The surface this binder covers is mostly helical: a stretch near the start of the target chain, together with neighbouring helix and loop residues. The target is a globin domain-containing protein from Rhodobacterales, and the binder is a 78-residue minibinder.

Target sequence: MPVTHEQIALIRWSFDKLKPRIQPASTFFYEELFRLRPDLRPMFRTDDIAGQGMKFMTTLEAVLDYIETPQALAERIEELGQQHRRLGVTAEMFAPMEEALIETIRDGLDGDLGADVEAAWRAAYADLQAAMIDKGDIPEG

Starting binder: SKKLYVVSVGDLVILIAKDNIPYYFKDKKGKSRSIMLKAKYDEKLALEQLKEIGEKYLSKADYEEAKKRLKEVFKAIQ

Predicted complex (target, then binder):
């Protein structure tokens, strides 16, 4: 399902508000993910907090880039999918990651996540998830 | 008090947020552009910004429709 112009604008607006706070947002994301799925913590453990922030930022930038120019991102999506596959990520793990992302955006907006903004991010994430699973040969799990 | 309001006409999207009013639109070459108006629910400034964008980037029909809908949003805020 293609993301609409309105949905793209909502995502860009929320990302612009999140971007100055990307490091605490990254920390929030992983703690929320591990609250939902404690079994995933060993897959993402690192002493490199800055590296986690960069990976989180890269993922969010990929969402924005993909919804604006999907054809231009084929190699980047393949690379992102392969990175997830090398971590041991399976297709079923994208659901808890989506929920962690939504809660991260909500927190970054000081709790003010409207239904339209949430729907826009979920639509974009679904498109990115499908592309990553396909191009990265991510297993079902 | 934390509401986000939306006006979408053609390629133009205006978001009316608590502390700003971003405008997302396409230039004459079709490239995505944005302008962020830093204002708190200020209808006059929002309409002035819309007029500036409309004169350069919008059809007359899109501008008039956007103006009408923007005024309706500000009435709903009050």
């Amino acid at each position: 399902m293609p993301v609409t112009h309105e949905q793209i604008a909502l995502i860009r607006w929320s990302f612009d508000k999140l971007k100055p706070r990307i490091q605490p947002a990254s920390t929030f994301f992983y703690e929320e993910l591990f609250r939902l799925r404690p079994d995933l913590r060993p897959m993402f453990r690192t002493d490199d907090i800055a590296g986690q922030g960069m990976k989180f930022m890269t993922t969010l930038e990929a969402v924005l880039d993909y919804i604006e120019t999907p054809q231009a991102l084929a190699e980047r999506i393949e690379e992102l999918g392969q990175q997830h596959r090398r971590l041991g990520v399976t297709a079923e793990m994208f659901a808890p990651m989506e929920e962690a992302l939504i809660e991260t955006i909500r927190d970054g907006l000081d709790g003010d996540l409207g239904a339209d903004v949430e729907a826009a991010w979920r639509a974009a994430y679904a498109d990115l998830q499908a592309a990553m699973i396909d191009k990265g040969d991510i297993p079902e799990g | 008090s934390k509401k986000l309001y939306v006006v979408s006409v053609g390629d133009l999207v205006i978001l009316i947020a608590k502390d700003n009013i971003p405008y997302y639109f396409k230039d004459k070459k079709g490239k995505s552009r944005s302008i962020m108006l830093k204002a708190k629910y200020d209808e006059k400034l929002a309409l002035e910004q819309l007029k500036e964008i409309g004169e350069k980037y919008l059809s007359k029909a899109d501008y008039e429709e956007a103006k009408k809908r923007l005024k309706e949003v500000f009435k709903a805020i009050q």

Every structure and binding outcome here is computed by a model, and none is measured. Each variant makes substitutions in the working design, the best binder so far, and is compared with it.

The starting binder has no reliable placement on the target, so its loop residue D11 has no assignable contacts. What does D11M do?

Prediction: Computed binding goes up, and D11M is kept. M11 rests against target H5, whose ring probably suits a flexible, nonpolar neighbour.

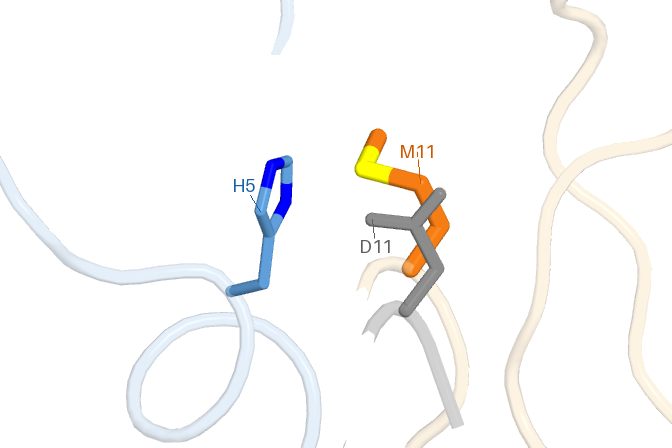
D11M beside target H5, with the old side chain gray, the new one orange and target residues blue. Each close-up shows one of several predicted models, with close polar atoms joined by dashes; a bond that most other predictions lack is treated as absent in the text.

Binder K3, in a loop, has no consistent partner, while S8, on the first strand, grazes target E6. What follows from K3T with S8N?

Prediction: The modelled interaction gets much weaker, and both are dropped. No dependable complex emerges, and the blame cannot be divided between them.

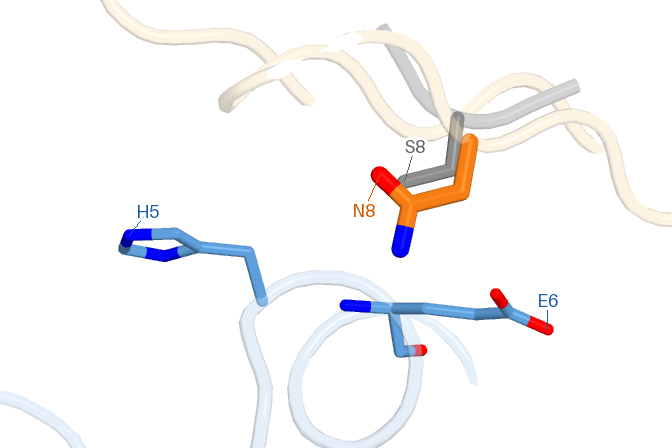
S8N near target H5 and E6, with the variant laid onto the earlier design's pose.

On the binder's second strand, V13 lies against target H5, E6 and A9. How does V13I fare?

Prediction: This variant is expected to be a far weaker binder, so valine stays. The model cannot place it with confidence, perhaps because the site lacks room for an extra carbon.

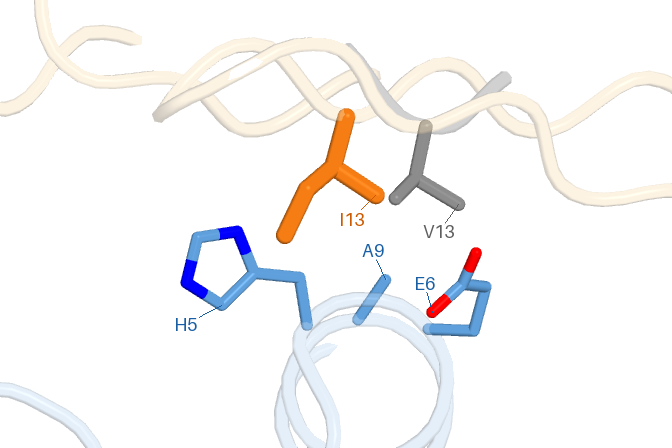
V13I with target H5, E6 and A9.

What about S8R, which puts a positive charge where the binder's serine brushes target E6?

Prediction: Predicted binding is greatly reduced, and serine stays. Arginine can pair with glutamate, but no settled arrangement appears, so its bulk may outweigh any attraction.

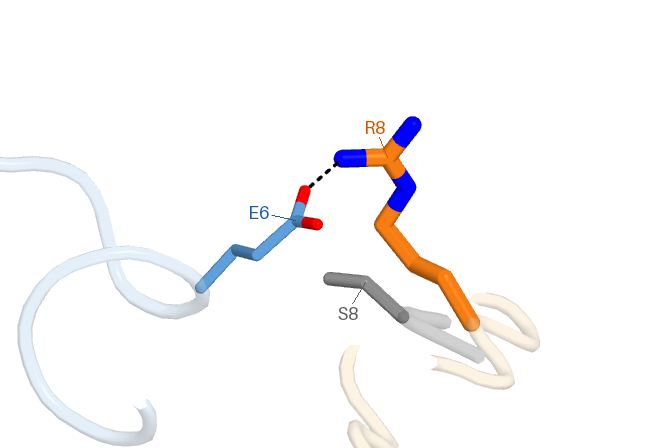
S8R beside target E6.

On the binder's third strand, Y24 meets target A9, R12 and W13, and K26 skims target H5. What do Y24V and K26R do together?

Prediction: Computed binding falls steeply, and neither is kept. The placement becomes uncertain. Losing tyrosine's broad ring is a plausible cause, though K26R may contribute.

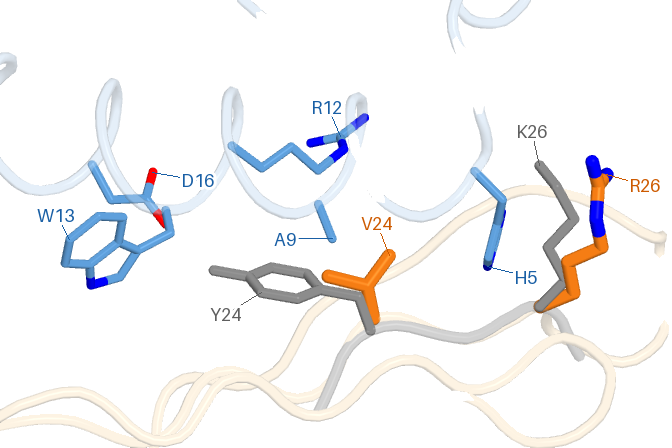
Y24V and K26R with target H5, A9, R12, W13 and D16.

Binder loop residue L4 touches target W13, while L15, on the second strand, touches target L10 and W13. What happens with L4Y and L15I?

Prediction: The modelled interaction gets much stronger, and both join the working design. Y4 retains target W13, reaches G114, D116 and V117, and hydrogen-bonds to D116. I15 keeps leucine's partners. Tyrosine's reach could be responsible, as could isoleucine's shape and preference for strands.

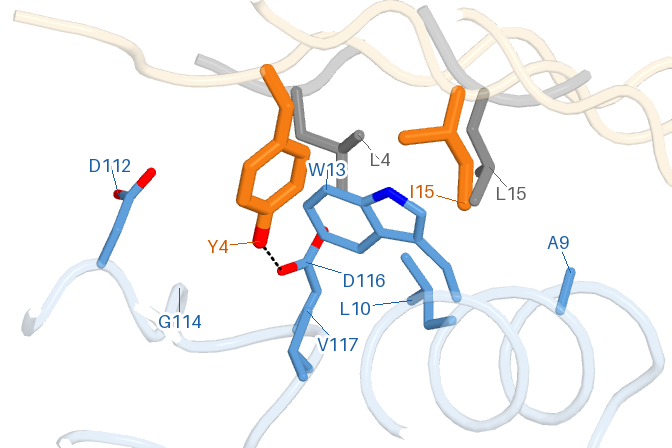
L4Y and L15I with target A9, L10, W13, D112, G114, D116 and V117.

V6, on the binder's first strand, leans on target E6. What is the effect of V6P?

Prediction: A far weaker binder is expected, with no clear position on the target, and valine remains. Proline lacks a backbone amide hydrogen and probably disrupts the strand.

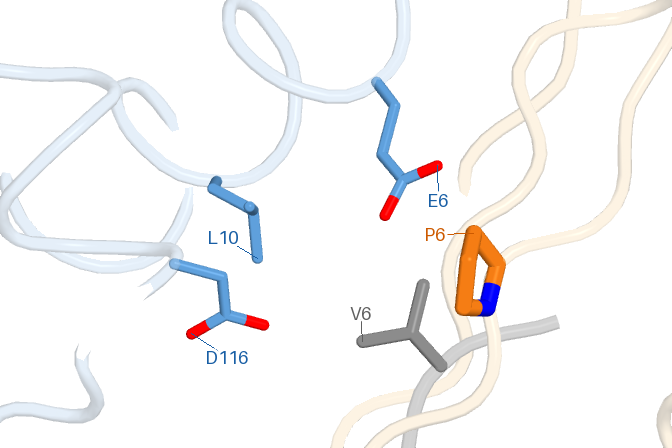
V6P laid onto the earlier design's pose, with target E6, L10 and D116.

Binder S8 now sits against target E6, while Y24 contacts target A9, R12 and W13 and hydrogen-bonds to the W13 backbone. What comes of S8L with Y24V?

Prediction: Predicted binding is sharply reduced, and the pair is discarded. There is no trustworthy complex to inspect. Both positions figure in earlier losses, so either substitution could be at fault.

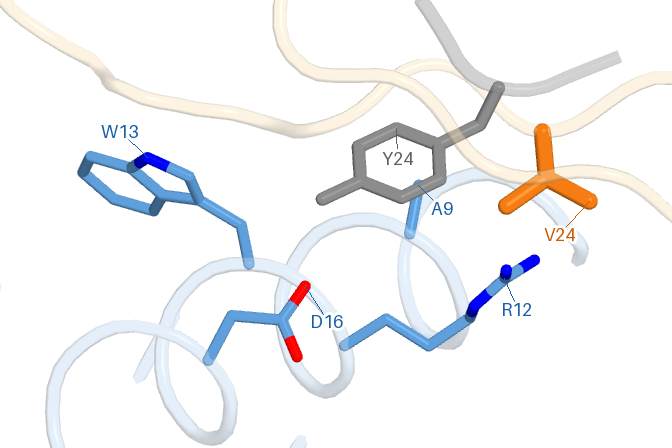
Y24V laid onto the earlier design's pose, with target A9, R12, W13 and D16.

N20, on the binder's third strand, only just reaches target W13. What does N20D change?

Prediction: Computed binding goes down a long way, and asparagine stays. The model no longer settles on a placement, which so light a contact does not explain.

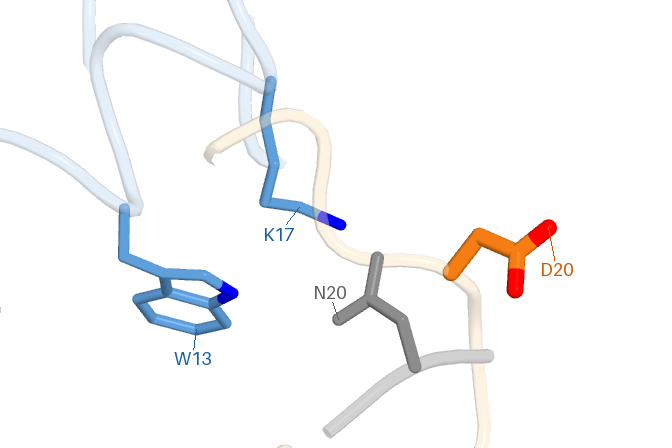
N20D laid onto the earlier design's pose, with target W13 and K17.

Binder V13 contacts target H5, E6 and A9, and P22, on the third strand, contacts target W13. How do V13N and P22I fare?

Prediction: The modelled interaction weakens greatly, and neither is carried forward. Its geometry is unresolved. Given V13I, a site fitted closely to valine seems plausible, but P22I cannot be cleared.

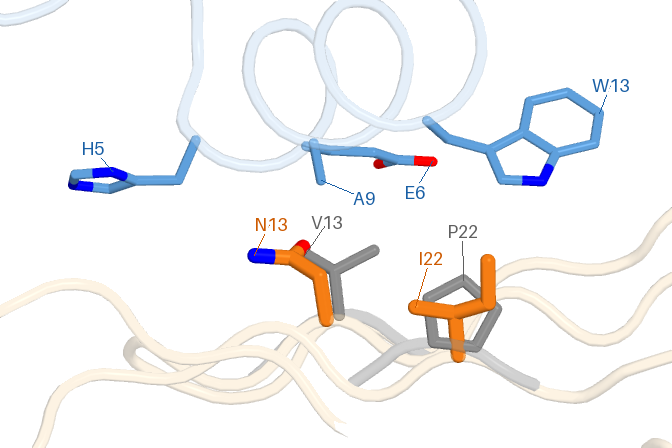
V13N and P22I with target H5, E6, A9 and W13.

What if N20L makes the binder's light contact with target W13 a nonpolar one?

Prediction: Predicted binding is essentially unchanged, and N20 remains. L20 finds no lasting partner. The binder's M11 backbone gains a hydrogen bond to target H5, while V13 loses target E6 and A17 loses target W13, shifts that may offset one another.

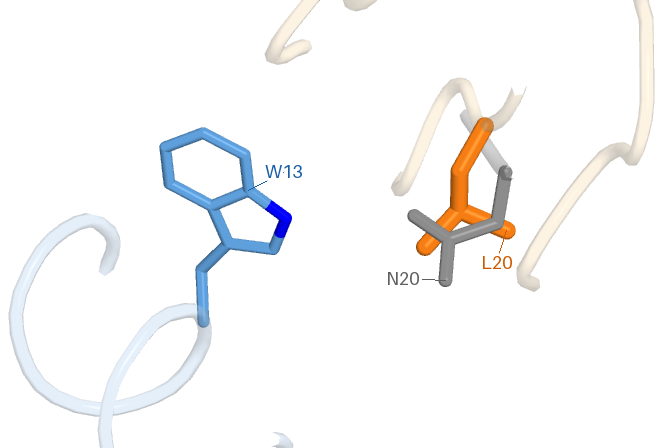
N20L near target W13.

Binder P22 rests on target W13. What does P22F do?

Prediction: Predicted binding is improved, and F22 enters the working design. It meets target R12 as well as W13, and an aromatic ring probably suits their flat groups. Hydrogen bonds appear from binder Y4 to the target V117 backbone, from S8 to target E6, and from the M11 backbone to target H5, although Y24 loses its packing against target W13.

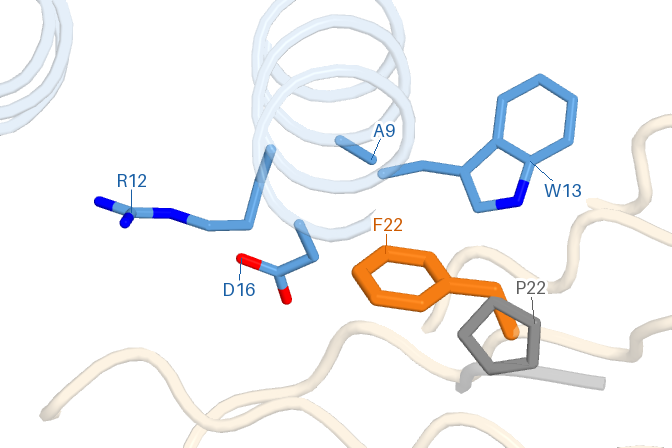
P22F with target A9, R12, W13 and D16.

Binder Y4 spans target W13, G114, D116 and V117, hydrogen-bonding to the V117 backbone, while K71, on the binder's second helix, has no regular target contact. What follows from Y4L with K71E?

Prediction: Computed binding holds about level, and the working design stands. L4 touches only target W13. Binder K2 replaces K3 against target D112, I15 gains target A9, and A17 loses target W13. Tyrosine's extra reach appears dispensable here, hinting that I15 matters in the earlier paired gain.

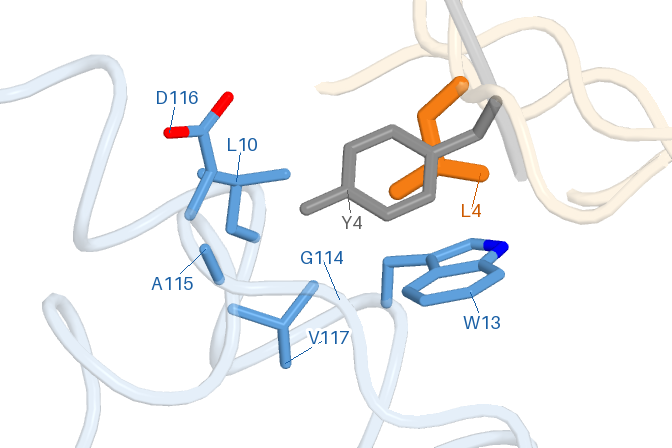
Y4L with target L10, W13, G114, A115, D116 and V117.

Binder F22 covers target R12 and W13. What happens when F22D puts a small acid there?

Prediction: The variant is expected to be a weaker binder, so F22 stays. D22 touches and hydrogen-bonds to target W13 but leaves R12. Binder Y24 regains its W13 contacts, yet A17 loses that residue, and the hydrogen bonds from Y4 to target V117 and S8 to target E6 disappear. Polar bonding seems a poor replacement for the ring's packing.

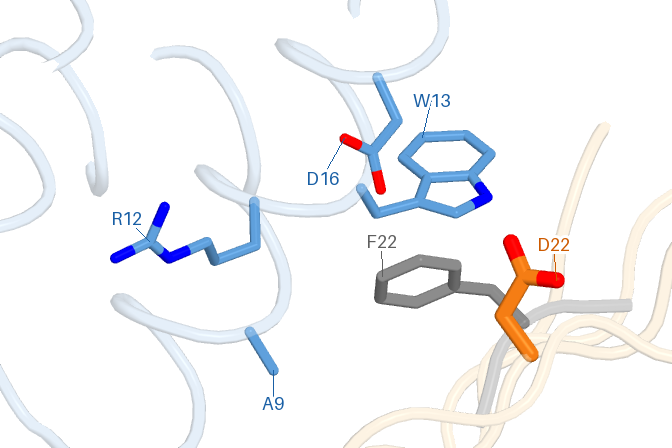
F22D with target A9, R12, W13 and D16.

Binder N20 now hydrogen-bonds to target W13, and Y4 still spans target W13, G114, D116 and V117. What do Y4L and N20D do together?

Prediction: The modelled interaction is about as strong as before, and neither is adopted. L4 keeps only target W13, and I15 gains target A9. D20 hydrogen-bonds to target W13 and forms a salt bridge with target K17. Aspartate's earlier cost seems to depend on its surroundings, with F22 possibly steadying this region.

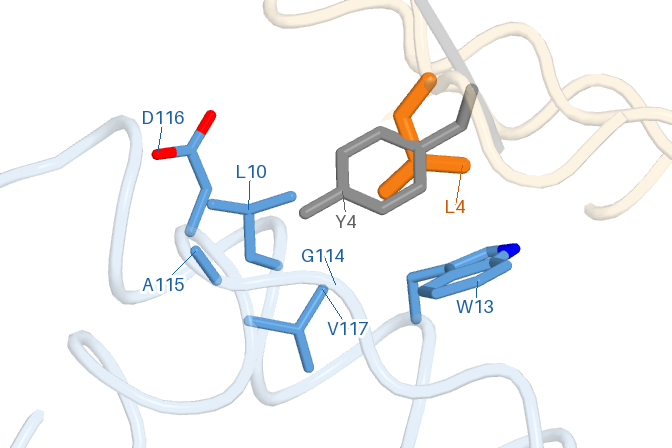
Y4L among target L10, W13, G114, A115, D116 and V117.

G10, in a binder loop, makes glancing contact with target H5. What does G10N bring?

Prediction: Predicted binding stays much the same, and glycine is retained. N10 likewise only grazes target H5, probably too peripheral to matter, and binder Y4 loses its hydrogen bond to target V117.

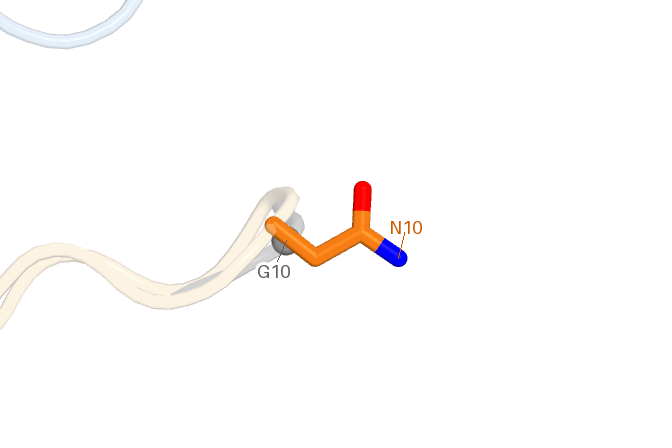
G10N, with no target residue close enough to be drawn.

Binder K3 lies against target D112, and M36, on the fourth strand, against target K17. How do K3D and M36F fare?

Prediction: Computed binding hardly moves, and neither is kept. D3 still touches target D112, bringing like charges together, while F36 spreads across target W13, D16 and K17. Binder Y4 loses its hydrogen bond to target V117, and A17 loses target W13. Broader packing may offset repulsion, or neither may matter much.

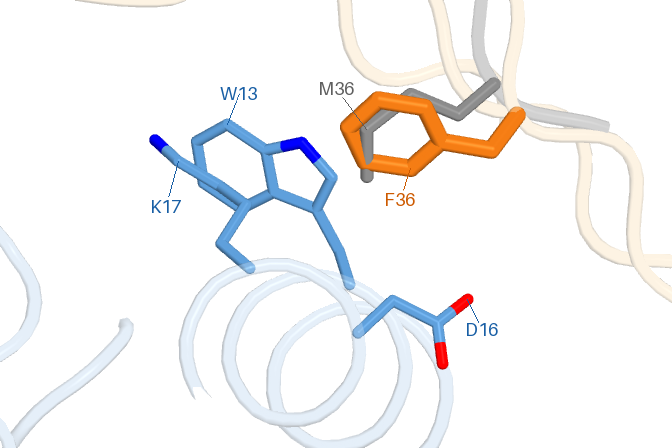
M36F with target W13, D16 and K17.

The best design overall carries L4Y, D11M, L15I and P22F. It has a confidently modelled interface and is expected to bind far more strongly than the starting binder.

Final binder: SKKYYVVSVGMLVIIIAKDNIFYYFKDKKGKSRSIMLKAKYDEKLALEQLKEIGEKYLSKADYEEAKKRLKEVFKAIQ

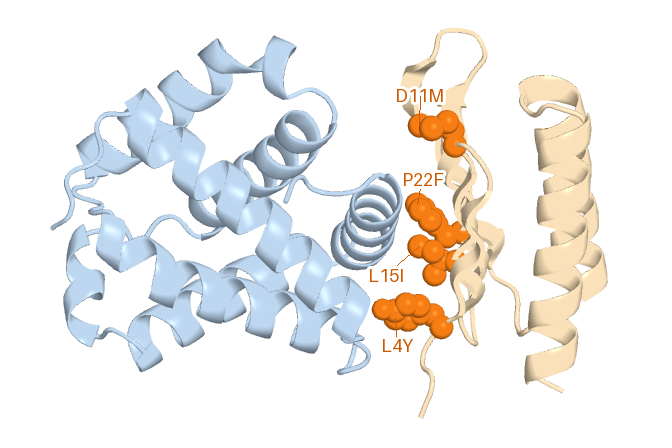
The whole final complex, with the target pale blue, the binder pale orange and side chains that differ from the start as orange spheres.

What, then, does this target want? The predictions favor nonpolar and aromatic packing around target W13, with binder I15 also meeting target L10, and F22 also meeting target R12. At binder position 4, tyrosine reaches furthest, but leucine appears to serve about as well once I15 and F22 are present. Toward the start of the target helix, they favor methionine at binder position 11 against target H5, with compact V6, S8 and V13 around target E6. Binder Y24, which finally contacts target H5, I8, A9 and R12 and hydrogen-bonds to target E68, looks worth keeping, although it is never changed alone.

They argue against proline at binder position 6, arginine at 8, even slightly more bulk at 13, and aspartate at 22. Aspartate at 20 is a risk that depends on the rest of the design.